# Nanobody substitutions along a strand of a Bacteroidota nucleoid-associated protein

An arginine on a β-strand, approached by several binder residues at once, marks the site on this nucleoid-associated protein from Bacteroidota. The binder is a nanobody of 126 residues. All structures and effects described here are computed, and none has been confirmed by experiment.

Target sequence: MFDLGKAMEMKKQMEAISKRLDTITVEGLAGSGERQVSATFTANRAIRNIRISPALLQPESKEELEDLLVLACEKAIQQAQQVAETEARNLALGGGFPGI

Starting nanobody: QVQLVESGGGLVQAGGSLRLSCAVSGRTSSIGDAGWFRQAPGKEREFVATIIIRSGRTLYADSVKGRFTISRDTAKNMVFLQMNSLKIEDTALYYCAVSLFVTIGFYYEDSDFDYWGQGTQVTVSS

In silico complex, binder last:
């Protein structure tokens, strides 16, 4: 027996999770000191901004900047995935306390 | 390692103008962006304007666009906010802030800025 009411309720829950993930930001940080790159994404893996140390904005720093950008974005995407999994797990378990 | 001192606040009649200044000292070569924020009593601090020091590219909150102008003098390590056509709702404590990063994207949050001044009061009277 197909249950349209249950299917519509699950759709609303998925939309609520997606909207919640859009409000959560995560940061991937690469480099150190005055030579850093930060990438900020939503937990839905949408990019929000890129932040670059001014020292990296020189021609001789091009390859370093490119490497740090990739690493920062990879870290942010990994963080976004972890947050999304935690939010989905919390909904599935009735919104209990997340693990430490 | 960066200090900011705002000045130029005061009392002004609606429709008038005021120029805020922010003197930046310390390790100024590491500064990417500067900005102005404001906070009215009982409200959250809100974005007003930013400038990328290196390029001069600016961004403004919709509420001040066309009336306020952010600028900088890199030789003097100064950031300015020229406020024209002031309205009563512009009354607030105005903060200068700087970031150790150049940001690609829009500034909407305090967390994007690393150093803050103590603020200068702007009061617009009718």

Numbering is sequential along each chain and follows no antibody scheme. The arginine, target Arg51, initially meets Ser99, Phe101, Thr103 and Asp112 of the binder's CDR3 loop. In the same loop, Val102 and Ile104 form backbone hydrogen bonds with target Ile52 and Ile50, respectively. Arg27 in CDR1 forms a salt bridge with target Glu34, and Arg54 in CDR2 contacts target Leu57. Each candidate below substitutes binder residues in the running best.

## 1. Tyr108Phe

Applied to the starting design, Tyr108Phe is predicted to disfavor binding strongly. This CDR3 tyrosine has no persistent target contact, yet without its hydroxyl the nanobody cannot be placed reliably. The contacts do not explain the loss.

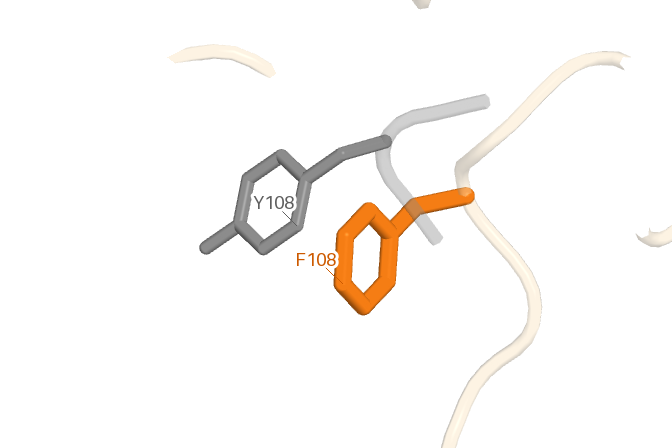
Tyr108Phe is laid onto the earlier pose, with the old side chain gray and the new one orange; target residues, blue in other close-ups, are too distant to appear. Each close-up shows one of several predicted models, with close polar atoms joined by dashes; the text follows the consensus of the predictions, so the two can differ.

## 2. Leu100Asp

Binding is modelled for Leu100Asp, which hurts it. Both side chains only graze target Ser53 and Pro54. A charge may be harder to accommodate than leucine here in CDR3, but no change in contact shows this.

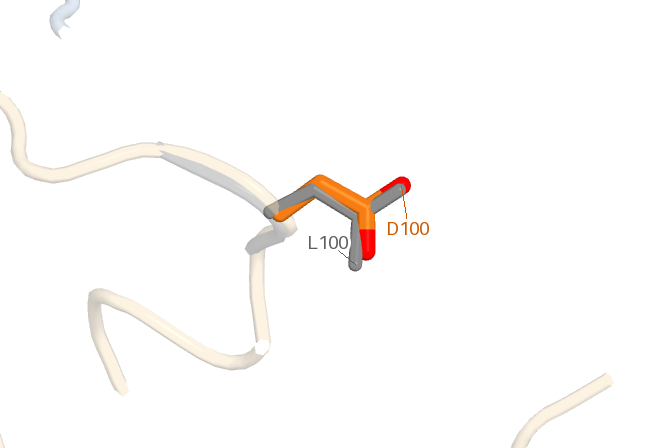
Leu100Asp is shown with no target residue in range.

## 3. Ile104Val/Gly105Pro

The model indicates that Ile104Val/Gly105Pro weakens the interface. Valine keeps the backbone bond to target Ile50, while proline loses glycine's faint contact with target Arg48 and Asn49. Binder Ser30 gains a hydrogen bond to target Glu34, which does not compensate. Either the shorter side chain or the stiffer backbone could be responsible.

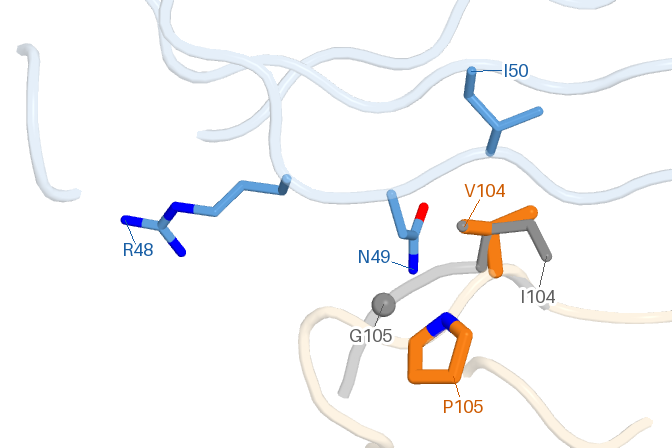
Ile104Val/Gly105Pro appears beside target Arg48, Asn49 and Ile50.

## 4. Val102Trp/Asp112Gln

Introduced into the binder, Val102Trp/Asp112Gln gives a predicted affinity that is severely compromised. Val102 originally pairs with target Ile52 and rests against Leu57, while Asp112 makes a backbone hydrogen bond to target Arg51. The candidate has no dependable placement. The large indole may crowd the strand pairing, although neither substitution is tested alone.

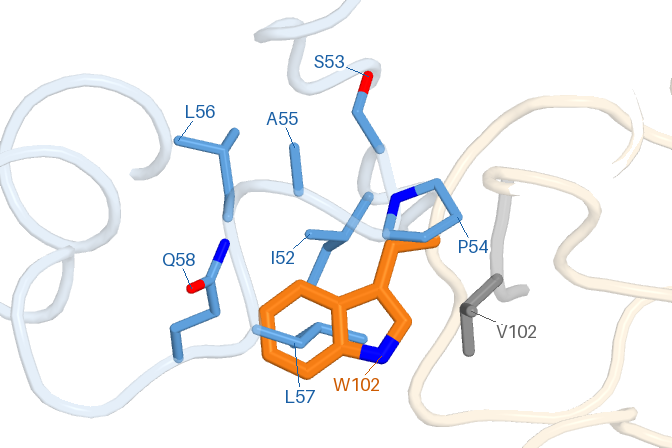
Val102Trp is overlaid on the earlier pose near target Ile52 through Gln58.

## 5. Ile104Gln

Applied to the running best, Ile104Gln strongly disfavors predicted binding. The backbone pairing with target Ile50 gives way to an uncertain arrangement. Glutamine has the same backbone groups, which suggests that isoleucine's hydrophobicity or preference for strands supports the bond.

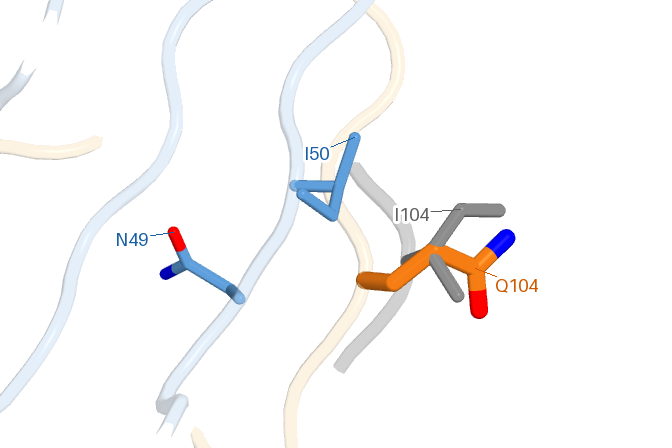
Ile104Gln is superposed on the earlier pose beside target Asn49 and Ile50.

## 6. Gly32Phe/Phe101Gln

Binding is computed for Gly32Phe/Phe101Gln, which harms it greatly. Beforehand, Gly32 in CDR1 brushes target Pro54, and Phe101 lies against target Gln36, Arg51 and Ile52. Afterwards, no reliable complex emerges. Added bulk in CDR1 and lost aromatic packing are both plausible causes.

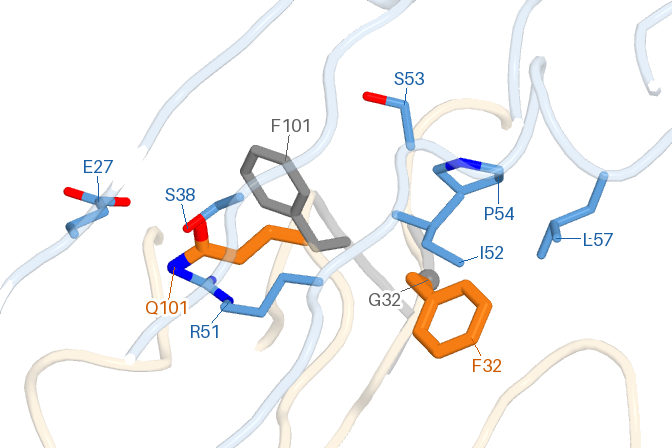
Gly32Phe/Phe101Gln is laid onto the earlier pose, with target residues including Arg51, Ile52 and Pro54.

## 7. Ser99Arg/Phe101Glu

According to the model, Ser99Arg/Phe101Glu greatly weakens the interface. It replaces both a serine hydrogen-bonded to target Arg51 and the ring packed against that residue, and the pose becomes uncertain. Glutamate could in principle attract Arg51, but lost packing or repulsion from the new arginine may outweigh that.

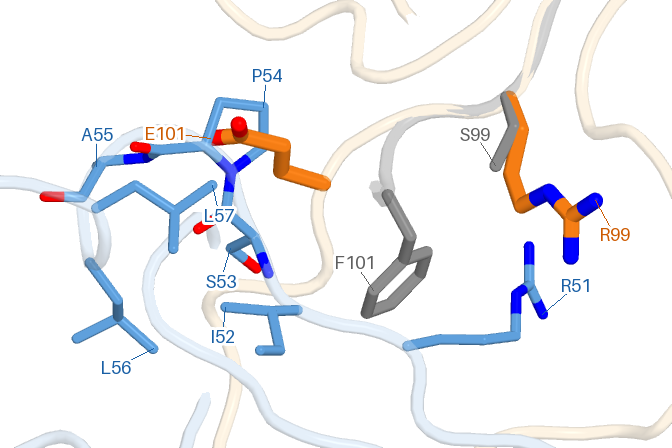
Ser99Arg/Phe101Glu is overlaid on the earlier pose along target Arg51 through Leu57.

## 8. Val102Ala

Val102Ala gives an expected affinity that is much reduced. Valine bonds to the backbone of target Ile52 and touches Leu57, whereas the alanine candidate has no trustworthy pose. A methyl group probably offers too little hydrophobic surface, and alanine is less inclined to form strands.

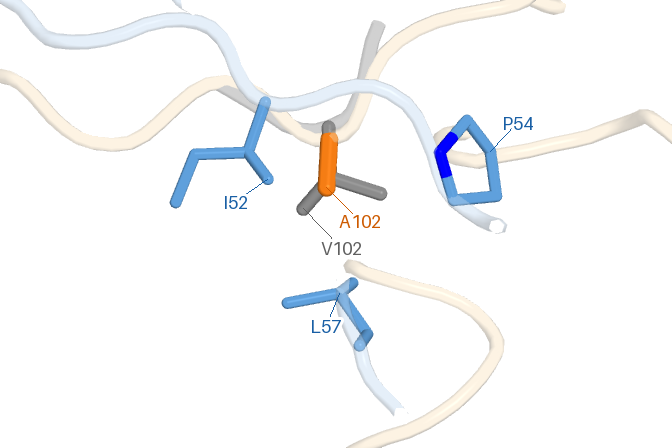
Val102Ala appears with target Ile52, Pro54 and Leu57.

## 9. Val102Glu

Applied to the running best, Val102Glu is predicted to disfavor binding heavily. Valine's contacts with target Ile52 and Leu57 again give way to an unresolved placement. A carboxylate is probably a poor neighbour for leucine, so this position seems to need suitable polarity as well as size.

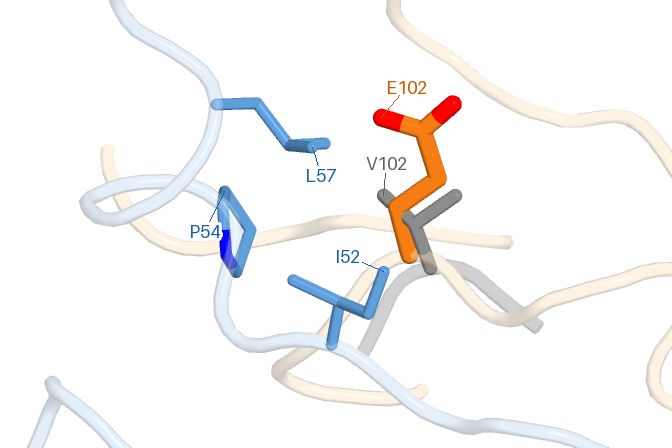
Val102Glu is superposed on the earlier pose near target Ile52, Pro54 and Leu57.

## 10. Phe101Val

Binding is modelled for Phe101Val, which hurts it severely. With the ring gone from target Gln36, Arg51 and Ile52, no convincing pose remains. Hydrophobicity alone appears insufficient, perhaps because valine cannot span the same surface.

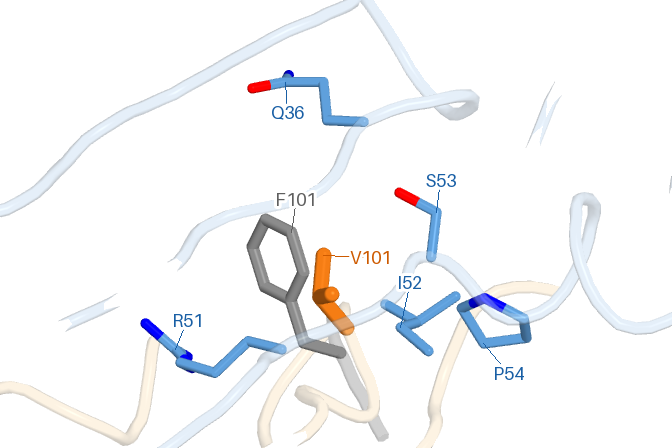
Phe101Val is laid onto the earlier pose beside target Gln36 and Arg51 through Pro54.

## 11. Phe106Asp/Phe113Tyr

The model indicates that Phe106Asp/Phe113Tyr greatly strengthens the interface, and this candidate replaces the starting design as the running best. Neither CDR3 phenylalanine has a lasting target contact. Asp106 now lightly touches target Arg48, while Tyr113 still makes no stable contact.

Elsewhere, binder Tyr107 settles against target Thr25, and binder Asp112 gains packing and a salt bridge with target Arg51. An acid near Arg48 may help seat the loop, but the gain belongs to the pair of substitutions.

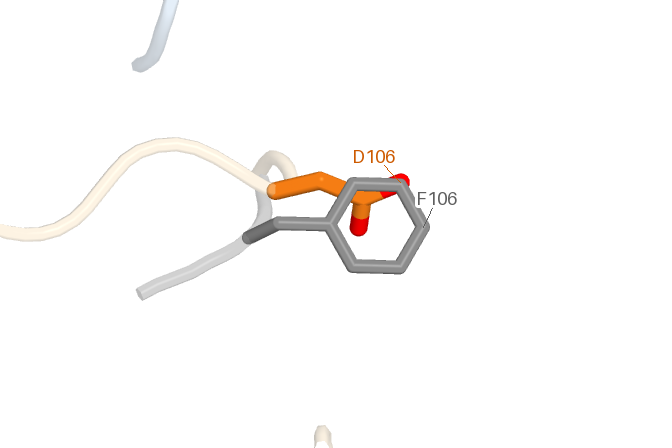
Phe106Asp is shown without target residues, none being close enough to draw.

## 12. Phe101Tyr/Asp106Thr

Introduced into the binder, Phe101Tyr/Asp106Thr sharply lowers predicted affinity. It adds a hydroxyl to the ring lying against target Gln36, Arg51 and Ile52, and removes the charge near target Arg48. The nanobody is no longer placed with confidence, and either change could be the cause.

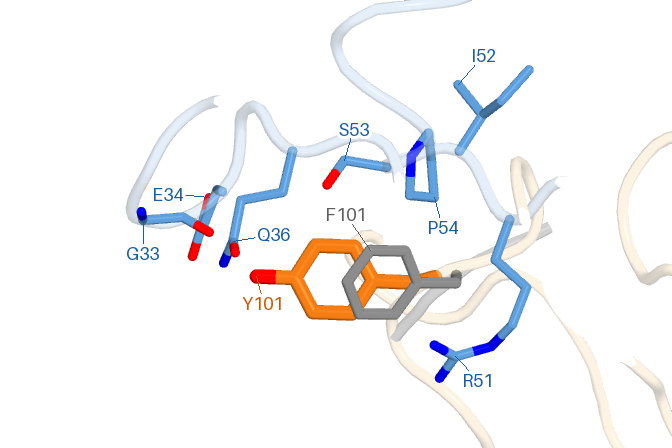
Phe101Tyr is overlaid on the earlier pose among target residues including Glu34, Gln36 and Arg51.

## 13. Phe101Leu/Val102Pro

Applied to the running best, Phe101Leu/Val102Pro strongly disfavors computed binding, leaving the pose undetermined. Leucine lacks the flat face that meets target Arg51, and proline lacks the amide hydrogen that pairing with target Ile52 may require. Their effects cannot be separated.

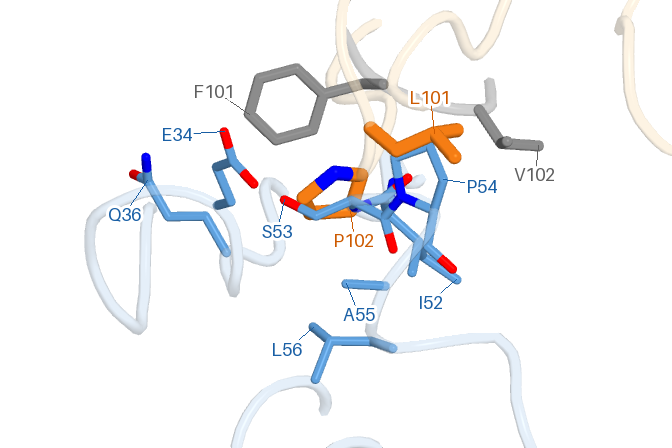
Phe101Leu/Val102Pro is superposed on the earlier pose near target Glu34, Gln36 and Ile52 through Leu56.

## 14. Ser99Gln

Binding is computed for Ser99Gln, which impairs it greatly. In the running best, serine only skims target Arg51, yet glutamine leaves no reliable complex. Together with the earlier arginine candidate, this suggests limited room, although so faint a contact cannot establish the reason.

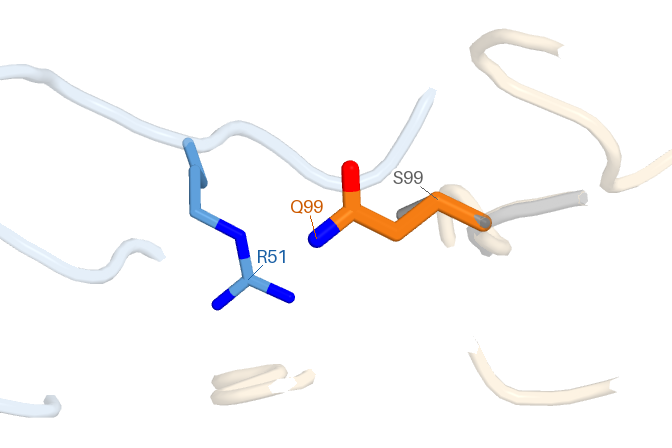
Ser99Gln is laid onto the earlier pose next to target Arg51.

## 15. Asp112Met

According to the model, Asp112Met strengthens the interface, and it is carried forward. Methionine retains the backbone hydrogen bond and packing with target Arg51 but gives up the salt bridge. Its flexible, nonpolar chain may suit arginine's aliphatic stem while costing less to desolvate than aspartate.

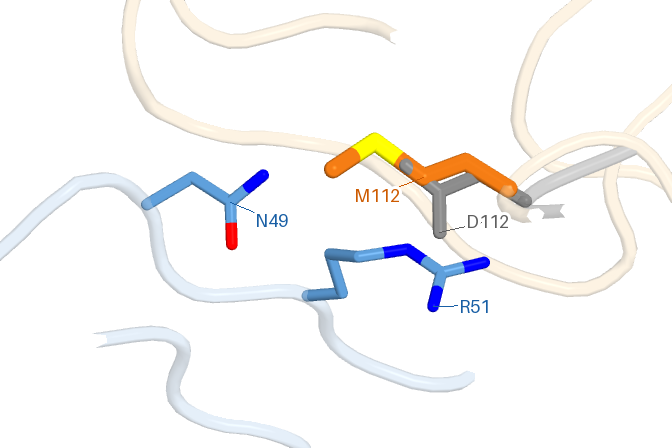
Asp112Met appears beside target Asn49 and Arg51.

## 16. Glu109Pro

Introduced into the binder, Glu109Pro gives an improved predicted affinity and joins the running best. Neither residue at this CDR3 position contacts the target consistently. However, binder Asp106 gains a backbone-to-backbone hydrogen bond and a salt bridge with target Arg48. Proline may therefore act indirectly, favoring a loop shape that extends the strand pairing.

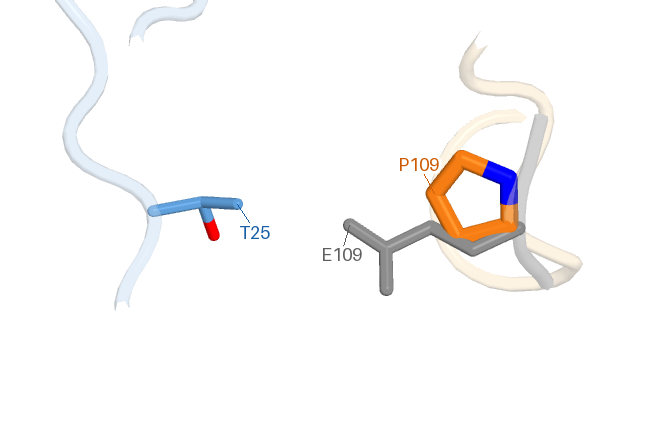
Glu109Pro is shown with target Thr25.

## 17. Gly32Lys/Ile104Val

Applied to the running best, Gly32Lys/Ile104Val is predicted to disfavor binding strongly. Lys32 presses against target Pro54, which glycine only brushes, Val104 keeps the bond to target Ile50, and binder Phe101 adds contact with target Ser53. However, binder Arg27 loses its salt bridge to target Glu34, and binder Arg54 loses its hydrogen bond and packing with target Leu57. Lysine may displace these flanking loops, but valine, present in an earlier unfavorable pair, could also contribute.

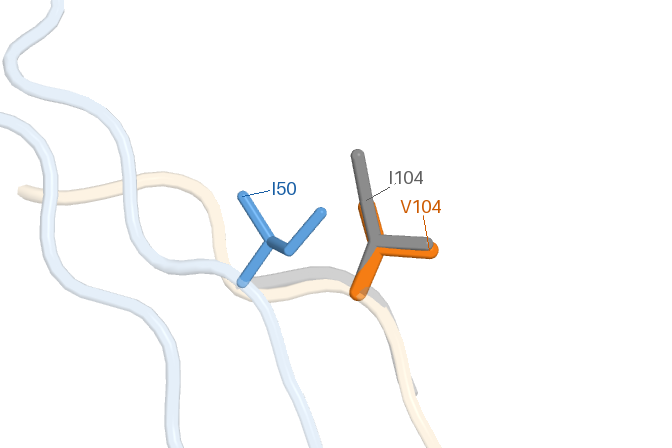
Ile104Val appears next to target Ile50.

## The resulting design and the preferences of the site

The best design overall is candidate 16, which carries Phe106Asp/Glu109Pro/Asp112Met/Phe113Tyr. Its interface is modelled with confidence, and its predicted binding is far better than that of the starting nanobody.

Final sequence: QVQLVESGGGLVQAGGSLRLSCAVSGRTSSIGDAGWFRQAPGKEREFVATIIIRSGRTLYADSVKGRFTISRDTAKNMVFLQMNSLKIEDTALYYCAVSLFVTIGDYYPDSMYDYWGQGTQVTVSS

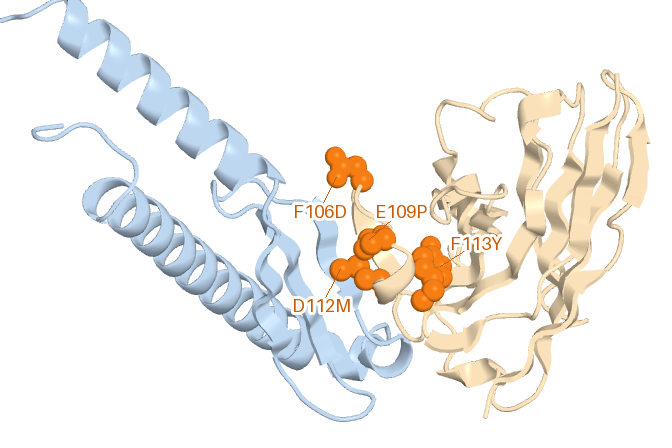
The final complex shows the target in pale blue and the binder in pale orange, with substituted side chains as orange spheres.

The predictions favor a CDR3 that runs along the target strand, with binder Val102, Ile104 and Asp106 bonded to the backbones of target Ile52, Ile50 and Arg48. They prefer β-branched hydrophobic residues at 102 and 104, phenylalanine at 101, and a small serine at 99. Target Arg51 is better served by methionine than by aspartate at binder position 112, whereas target Arg48 pairs with the acid at 106. Proline is favored at 109, leucine over aspartate at 100, and tyrosine over phenylalanine at 108, despite little or no direct contact. Binder Tyr107 covers target Thr25, Thr40, Arg48 and Asn49, while binder Arg27 and Arg54 hold target Glu34 and Leu57.

The predictions argue against shrinking the ring at 101, shortening or charging 102, placing polar glutamine at 104, or lengthening 99. Bulk at 32 or 102, and proline at 102 or 105, also appear unfavorable, although that evidence comes only from paired substitutions.